Notebook: a 92-residue minibinder against a chalcone isomerase domain-containing protein

The target was a chalcone isomerase domain-containing protein from Nitrospiraceae. All structures and outcomes below were computed, not measured; the binding effects are plausible, but they remain predictions.

Target sequence: MTLLSGILSIRTCALLTCASIVLSGGLGLAEPGINGFRELKFGMTEQEVAALPACHTSKECLYELTDKNRYIELTYLPDQVSDTTEPAGKLAKITIDMGLFRDEWYQQLQIILGASYHLTQDLTEATKQSFLSGQLNELNAGFEDGQVLLKVVRRPFGNLELQVVYQNAALAKAFIQERQEATISSK
Starting design: MEIIAFEAYAFPENIAGYIYIFEKKGKYYILIEPRNGKEVILIDAGDKESANFLIEVLKEKKKLDDELLEILSKYKVKKVPLKEIKKVIEKL

The predicted pose of the binder on its target:
Amino acid sequence: MTLLSGILSIRTCALLTCASIVLSGGLGLAEPGINGFRELKFGMTEQEVAALPACHTSKECLYELTDKNRYIELTYLPDQVSDTTEPAGKLAKITIDMGLFRDEWYQQLQIILGASYHLTQDLTEATKQSFLSGQLNELNAGFEDGQVLLKVVRRPFGNLELQVVYQNAALAKAFIQERQEATISSK
Amino acid sequence: MEIIAFEAYAFPENIAGYIYIFEKKGKYYILIEPRNGKEVILIDAGDKESANFLIEVLKEKKKLDDELLEILSKYKVKKVPLKEIKKVIEKL
């Protein structure tokens, strides 16, 4: 069984390495800041995104991740850095559907993301209880000060969906401000 | 009554996010929640065997083709606004 054990070890290492690279969008520590996910870069126009092979429209892509085609939703916002009023939106948020929530799958995703990104806002017991009670319909664990989110979303019929979200600096700042305001209100 | 959630990619224009099955008064129903739509697809699937068959077909198909359309033509299918689906289910 030595040859079979060697084969399994190689495949196991390759799968874990591929999963980390695929979800992290690259080698995290070598590049300051988060600029997107794989070929999807913040600041891209709808036309540029629609030209990508994996994208069926400017707003929807299917990427093969973890041996599954995963739905990716794209959100565009006006360029807030420019003084000019720009009517065309620029890619600002990339939402990856990681499937139905399971405790094990959530923990695996947190470990995979943690290999490339620094966890900065973990889930608290208070927010977990607010989600379970129905006061909140989503949970967000933040990496890199909200630039990458591990999200749990309650769907309209009650099932829970895991998502990984990449968002630009402006949206990350808004996330942090909302978390700070919520903490002040709850004391 | 039983609700089972699935991931499915069966509809080219609206990639389906989730499919649910439930029983009410001995009949089985299938709900398709589109990921980016405001309308739910409700299917009267009849008995349990018919519902399970349709679920397996929906899971296997990745594209709305003539075969899937032929299969769906044998069922009562409704598009229902998400805001109204709870009332529609209660009246079944």

The starting design sat on its target through two kinds of contact. Around the target's Phe157 the contacts were mostly greasy: the binder's Tyr20, Leu31 and Val40, on neighboring strands, and Leu82 and Ile85, on its third helix, all packed there. The rest was polar and charged. Binder Glu33 formed a salt bridge with target Arg155, Arg35 paired with Asp97 and Glu161, Tyr18 hydrogen-bonded to Glu161, and Asn36 hydrogen-bonded to Glu60. Two spots looked less comfortable: binder Glu7 lay near Asp97, and Arg35 near Arg155, each pair sharing the same charge. In every round, substitutions were made on the incumbent, the best design so far, and a variant took its place only if it was predicted to bind better.

Round 1. The substitutions were Tyr9 to Ile, Tyr18 to Ser and Val40 to Met. With all three in place, the incumbent was predicted to be by far the better binder, and it stayed. Tyr18, on strand 3, had packed on target Leu100, Arg155, Asn159 and Glu161; Val40 had packed on Phe157, while Tyr9 made only marginal contact. The variant could not be placed reliably on the target, so its new contacts are unknown. Serine is probably too small to replace the broad contact of Tyr18, though the three changes cannot be separated.

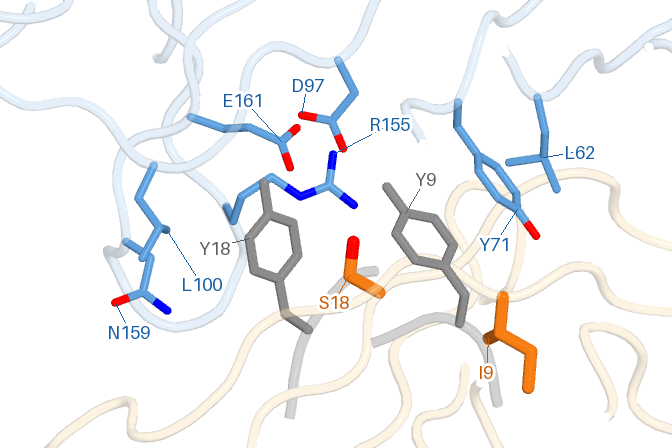
Close-up of Tyr9 to Ile and Tyr18 to Ser, old side chains gray and new ones orange, with target residues including Tyr71, Asp97, Arg155 and Glu161 in blue. Only one of the repeated predictions is pictured each time, with dashes for its possible hydrogen bonds; some don't hold up in repeat predictions, and the text doesn't count them.

Round 2. The substitution was Lys86 to Phe, on helix 3. Its predicted consequence was strengthened binding, by a plain margin, and the variant became the incumbent. Lys86 had made no steady contact with the target; Phe86 packed on target Phe157. An aromatic side chain probably suits this greasy neighborhood better than a charged one.

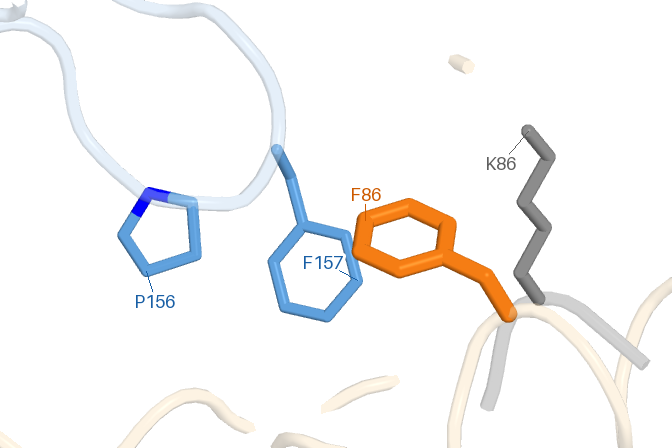
Close-up of Lys86 to Phe, with target Pro156 and Phe157.

Round 3. The substitution was Val77 to Lys, on strand 6. It seemed, in the prediction, to diminish affinity plainly, and the incumbent stayed. Neither side chain touched the target steadily. Elsewhere, the backbone of binder Arg35 gained a hydrogen bond to Arg155, while Asn36 lost one to Tyr71. These small shifts do not clearly explain the result.

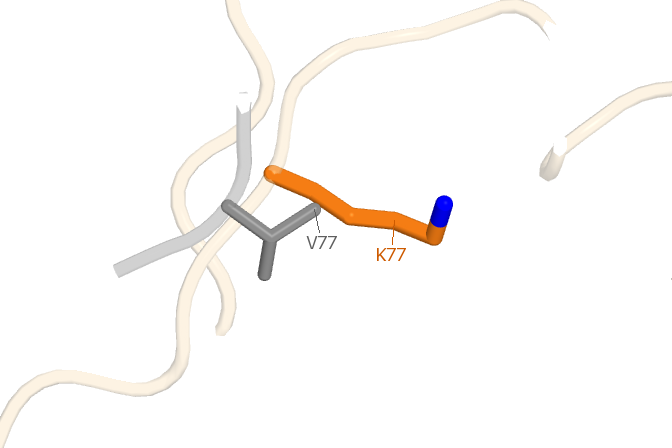
Close-up of Val77 to Lys, with no target residue close enough to be drawn.

Round 4. The substitutions were Tyr20 to Phe, Leu31 to Ala and Arg35 to Leu. In the model, the variant looked like a far worse binder than the incumbent, which stayed. Tyr20 had packed on target Phe157 and Asn159 and hydrogen-bonded to Asn159; Leu31 had packed on Phe157; Arg35 had packed on Tyr71 and Asp97 and formed salt bridges with Asp97 and Glu161. No dependable docked arrangement emerged for the variant. Alanine may be too small to cover Phe157 as leucine did, but no single change can be blamed.

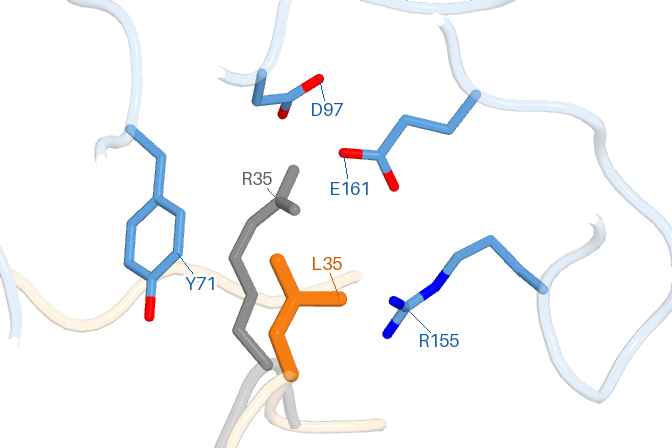
Close-up of Arg35 to Leu, laid onto the earlier design's pose, with target Tyr71, Asp97, Arg155 and Glu161.

Round 5. The substitution was Tyr18 to Arg, on strand 3. All told, the variant was predicted to bind the target much more weakly, and the incumbent stayed. Tyr18 had packed on target Leu100, Arg155 and Glu161 and hydrogen-bonded to Glu161. Where Arg18 would have settled was left unresolved. Acids lie nearby, but so does Arg155, and added positive charge beside it may have been poorly tolerated.

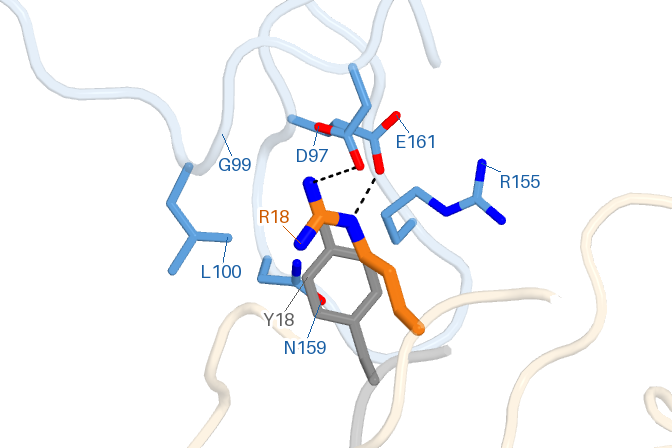
Close-up of Tyr18 to Arg, with target residues including Asp97, Leu100, Arg155 and Glu161.

Round 6. The substitution was Leu31 to His, on strand 4. With histidine in place, the incumbent was expected to be the better binder by a wide margin, and it stayed. Leu31 had packed on target Phe157, and the model offered no credible replacement for that contact. Histidine is more polar than leucine, which probably suits a greasy contact less well.

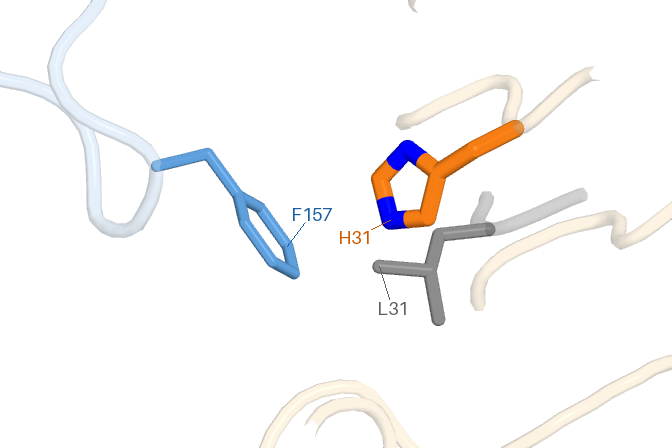
Close-up of Leu31 to His, with target Phe157.

Round 7. The substitution was Leu31 to Tyr. Its computed consequence was greatly weakened binding, and the incumbent stayed. The packing of Leu31 on target Phe157 was again the contact at stake, and the variant's position on the target was too uncertain to read. Tyrosine is aromatic, yet it is also much bulkier than leucine, and the space here may not allow for it.

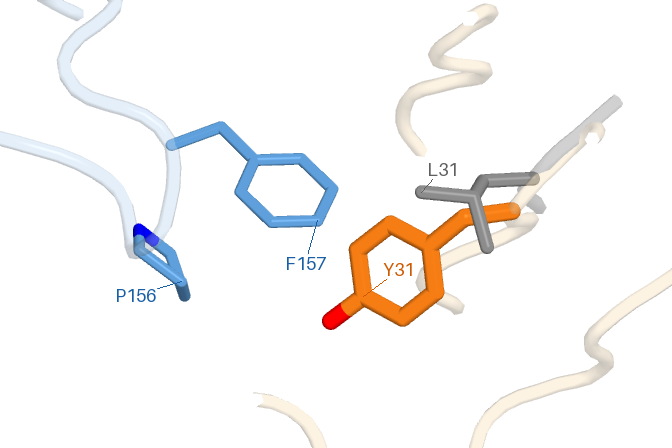
Close-up of Leu31 to Tyr, with target Pro156 and Phe157.

Round 8. The substitution was Leu31 to Glu. It seemed to diminish predicted affinity severely, and the incumbent stayed. Leucine had given target Phe157 a greasy partner; for glutamate, no trustworthy arrangement was found. A negative charge is likely a poor match for that aromatic ring.

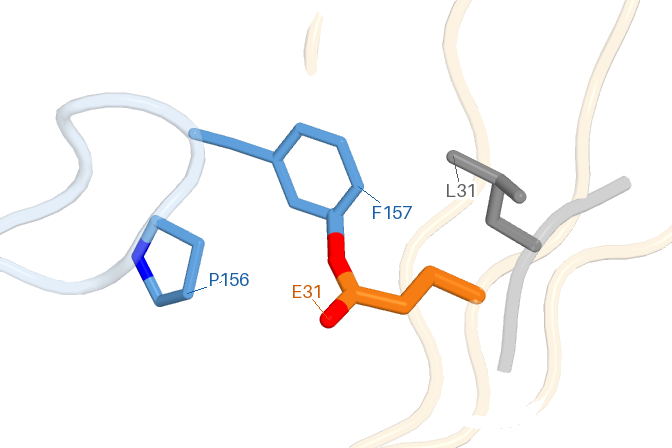
Close-up of Leu31 to Glu, with target Pro156 and Phe157.

Round 9. The substitutions were Tyr9 to Val, Glu33 to Ser and Phe86 to Lys. The variant looked, by prediction, like a plainly worse binder than the incumbent, which stayed. Here the new contacts could be read. Val9 lost the packing of Tyr9 on target Tyr71, though the binder's Ala16 now packed there. Ser33 still packed on Phe157 but lost the salt bridge with Arg155 and the packing on Arg155 and Pro156. Lys86 lost the packing of Phe86 on Phe157. Serine carries no charge to answer Arg155, a likely part of the loss, but the shares cannot be divided.

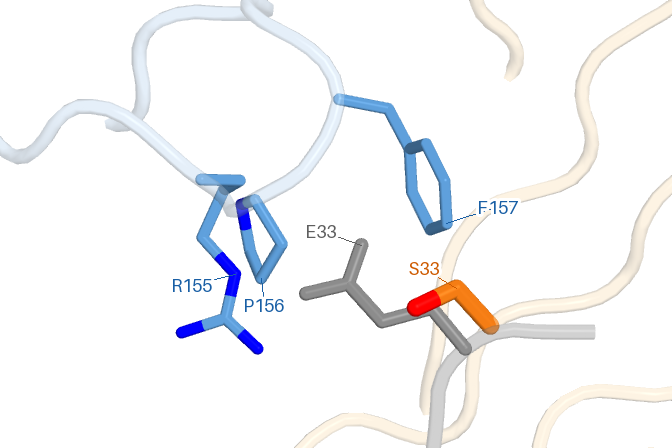
Close-up of Glu33 to Ser, with target Arg155, Pro156 and Phe157.

Round 10. The substitutions were Glu7 to Asp, Tyr18 to Arg and Phe86 to Tyr. All told, the variant was predicted to bind the target more strongly, by a plain margin, and it became the incumbent. Glu7 had made no steady contact; Asp7 formed salt bridges with target Lys68 and Arg70 and packed on Leu100. Arg18 gave up the tyrosine's hydrogen bond to Glu161 and its packing on Arg155, but formed salt bridges with Asp97 and Glu161 and kept its hold on Leu100. Tyr86 still packed on Phe157 and added a hydrogen bond to the backbone of Pro156. Binder Ile3 also gained packing on Phe157, while Glu33 lost packing on Arg155 and Leu82 lost packing on Phe157. The new pairs of opposite charge probably helped. Arg18 alone had fared far worse on this same incumbent, so the gain depended on at least one of its companions.

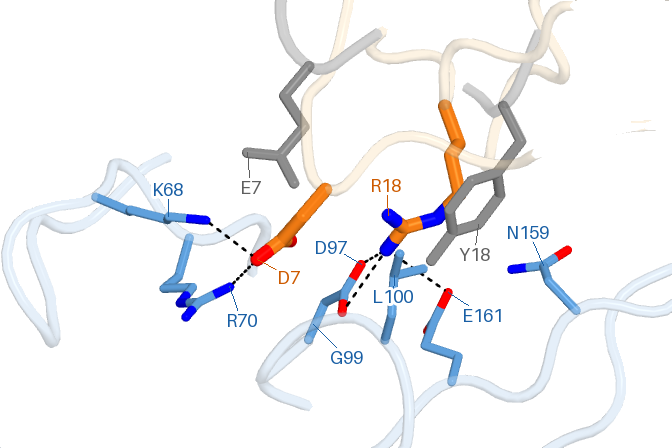
Close-up of Tyr18 to Arg and Glu7 to Asp, with target residues including Lys68, Arg70, Asp97 and Glu161.

Round 11. The substitutions were Tyr9 to Val, Arg18 to Glu and Arg35 to Tyr. With these made, the incumbent was predicted to remain much the better binder, and it stayed. Tyr9 had packed on target Tyr71 and Asp97 and hydrogen-bonded to Asp97. Arg18 and Arg35 had both formed salt bridges with Asp97 and Glu161. The variant's own contacts could not be established. Glutamate at position 18 would bring a third negative charge toward those two acids, a likely source of repulsion, though the other changes may have contributed.

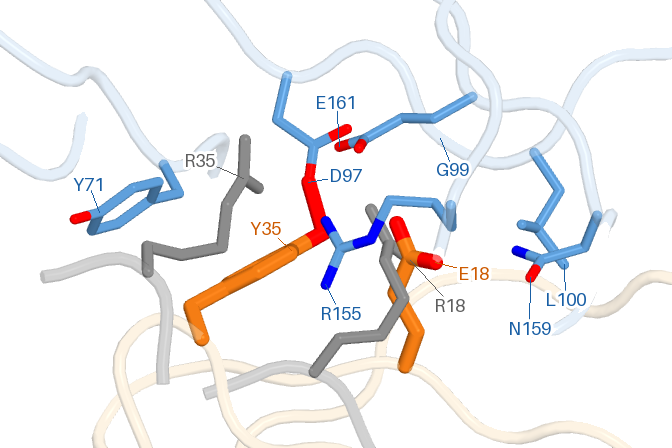
Close-up of Arg35 to Tyr and Arg18 to Glu, with target residues including Tyr71, Asp97, Arg155 and Glu161.

Round 12. The substitutions were Tyr9 to His, Arg18 to Gln and Asn36 to Leu. The predicted consequence was sharply weakened binding, and the incumbent stayed. At stake were the contacts of Tyr9 with target Tyr71 and Asp97, the salt bridges of Arg18 with Asp97 and Glu161, and the hydrogen bond of Asn36 to Glu60. What replaced them could not be modelled with confidence. Glutamine is polar but uncharged, so it could not restore the salt bridges; how much that mattered beside the other two changes is unknown.

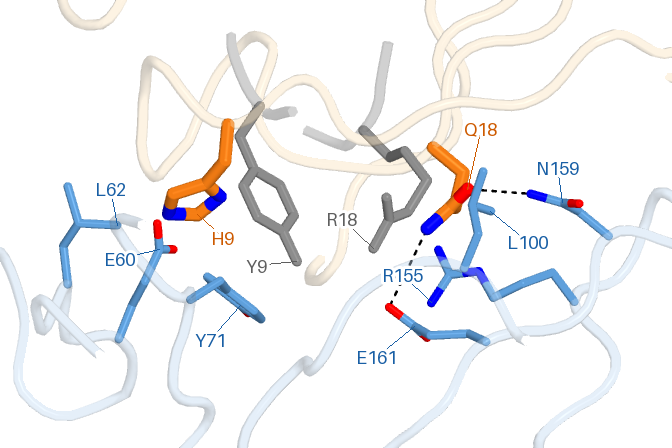
Close-up of Arg18 to Gln and Tyr9 to His, with target residues including Glu60, Tyr71, Arg155 and Glu161.

Round 13. The substitutions were Tyr9 to Met, Arg18 to Ile and Glu33 to Asp. Together they seemed to diminish predicted affinity by a large margin, and the incumbent stayed. Tyr9 and Arg18 had both engaged target Asp97, and Arg18 had also paired with Glu161. Glu33 had formed a salt bridge with Arg155 while packing on Pro156 and Phe157. The variant's binding arrangement stayed unclear. Isoleucine offers nothing charged to the acids, a plausible contributor, but the round does not isolate it.

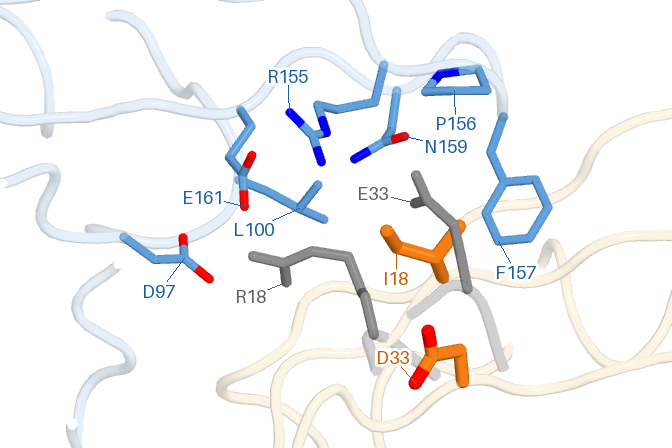
Close-up of Arg18 to Ile and Glu33 to Asp, with target residues including Asp97, Arg155, Phe157 and Glu161.

Round 14. The substitutions were Glu2 to Lys, Arg35 to Phe and Tyr86 to Phe. In the computed ranking, the variant looked like a plainly better binder than the incumbent, and it took over. Position 2 made no steady contact before or after. Phe35 kept the packing on target Tyr71 but gave up the salt bridges with Asp97 and Glu161. Phe86 kept the packing on Phe157 without the hydrogen bond to Pro156. Tyr9 gained packing on Leu62 and a hydrogen bond to the backbone of Tyr71. Losing Arg35 also removed a positive charge from beside Arg155, which may have outweighed the lost salt bridges, since Arg18 still answered both acids. The three substitutions were not tested apart.

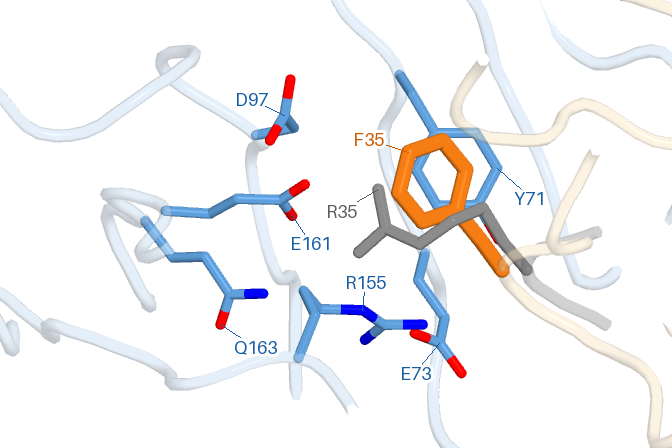
Close-up of Arg35 to Phe, with target residues including Tyr71, Asp97, Arg155 and Glu161.

Round 15. The substitutions were Asp7 to Ser, Glu33 to Asp and Ile85 to Val. All told, the variant was predicted to bind the target far more weakly, and the incumbent stayed. Asp7 had formed a salt bridge with target Lys68 and packed on Leu100; Glu33 had paired with Arg155 and packed on Pro156 and Phe157; Ile85 had packed on Phe157. No firm contacts could be assigned to the replacements. Aspartate keeps the charge of Glu33 but is shorter, and may not have managed both its pairing and its packing. The other two changes could equally have mattered.

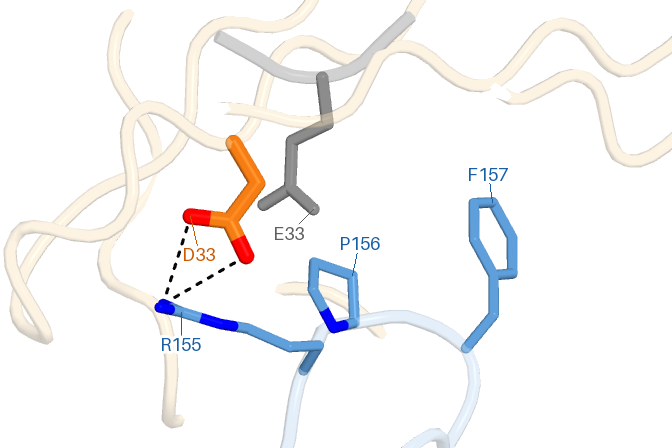
Close-up of Glu33 to Asp, with target Arg155, Pro156 and Phe157.

Round 16. The substitutions were Asp7 to Pro, Asn36 to His and Phe86 to Ile. With them in place, the incumbent was expected to be the better binder by a large margin, and it stayed. Asp7 had held its salt bridge with target Lys68, and Phe86 its packing on Phe157; Asn36 had only slight contact with Lys59, Glu60 and Tyr71. The variant's fit against the target could not be determined. Proline cannot supply the charge that paired with Lys68, one likely loss among three untested separately.

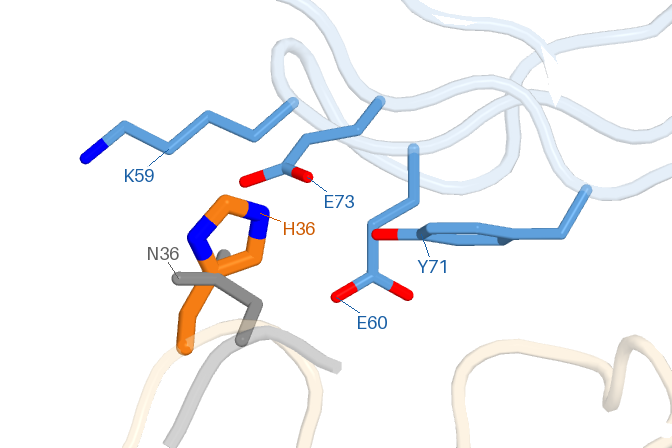
Close-up of Asn36 to His, with target Lys59, Glu60, Tyr71 and Glu73.

The overall best was therefore the round 14 variant, predicted to bind far better than the starting design. It differed from the start by Glu2 to Lys, Glu7 to Asp, Tyr18 to Arg, Arg35 to Phe and Lys86 to Phe.

Final design: MKIIAFDAYAFPENIAGRIYIFEKKGKYYILIEPFNGKEVILIDAGDKESANFLIEVLKEKKKLDDELLEILSKYKVKKVPLKEIFKVIEKL

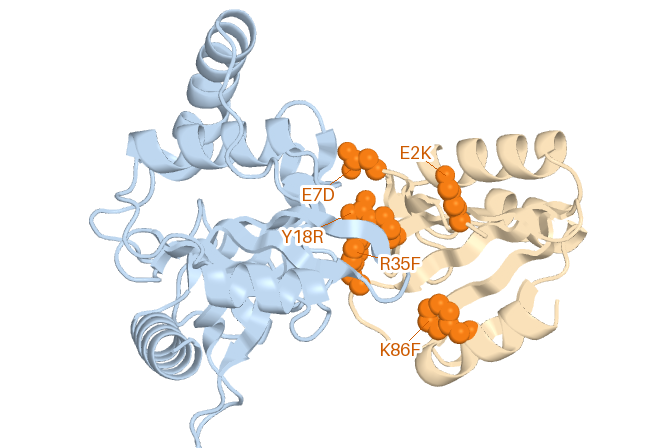
The whole final complex, target pale blue and binder pale orange, with the side chains that differ from the start as orange spheres.

What the predictions favored against this target was a greasy cluster flanked by well-matched charges. Around target Phe157, position 31 needed leucine: histidine, tyrosine and glutamate each failed alone, and alanine failed in company. Position 86 favored an aromatic side chain over lysine; phenylalanine's gain there was isolated, while its ranking against tyrosine was not. Tyr20, Val40 and Ile85 also packed on Phe157 and are best kept, though their replacements were tried only in combinations.

Among the charges, Arg18 suited target Asp97 and Glu161, but only once other changes accompanied it. Glu33 answered Arg155, and Asp7 answered Lys68; every replacement of either residue in those roles came in a losing combination. Tyr9, which packed on Tyr71 and hydrogen-bonded to Asp97, followed the same pattern. At position 35, phenylalanine on Tyr71 belonged to a winning set, while leucine and tyrosine belonged to losing ones, so that preference is tentative.

The predictions advise against putting polar, charged or oversized side chains at position 31, an acid at position 18, or uncharged residues at positions 7 and 33. They also advise caution away from the interface: Val77 to Lys cost predicted affinity without touching the target.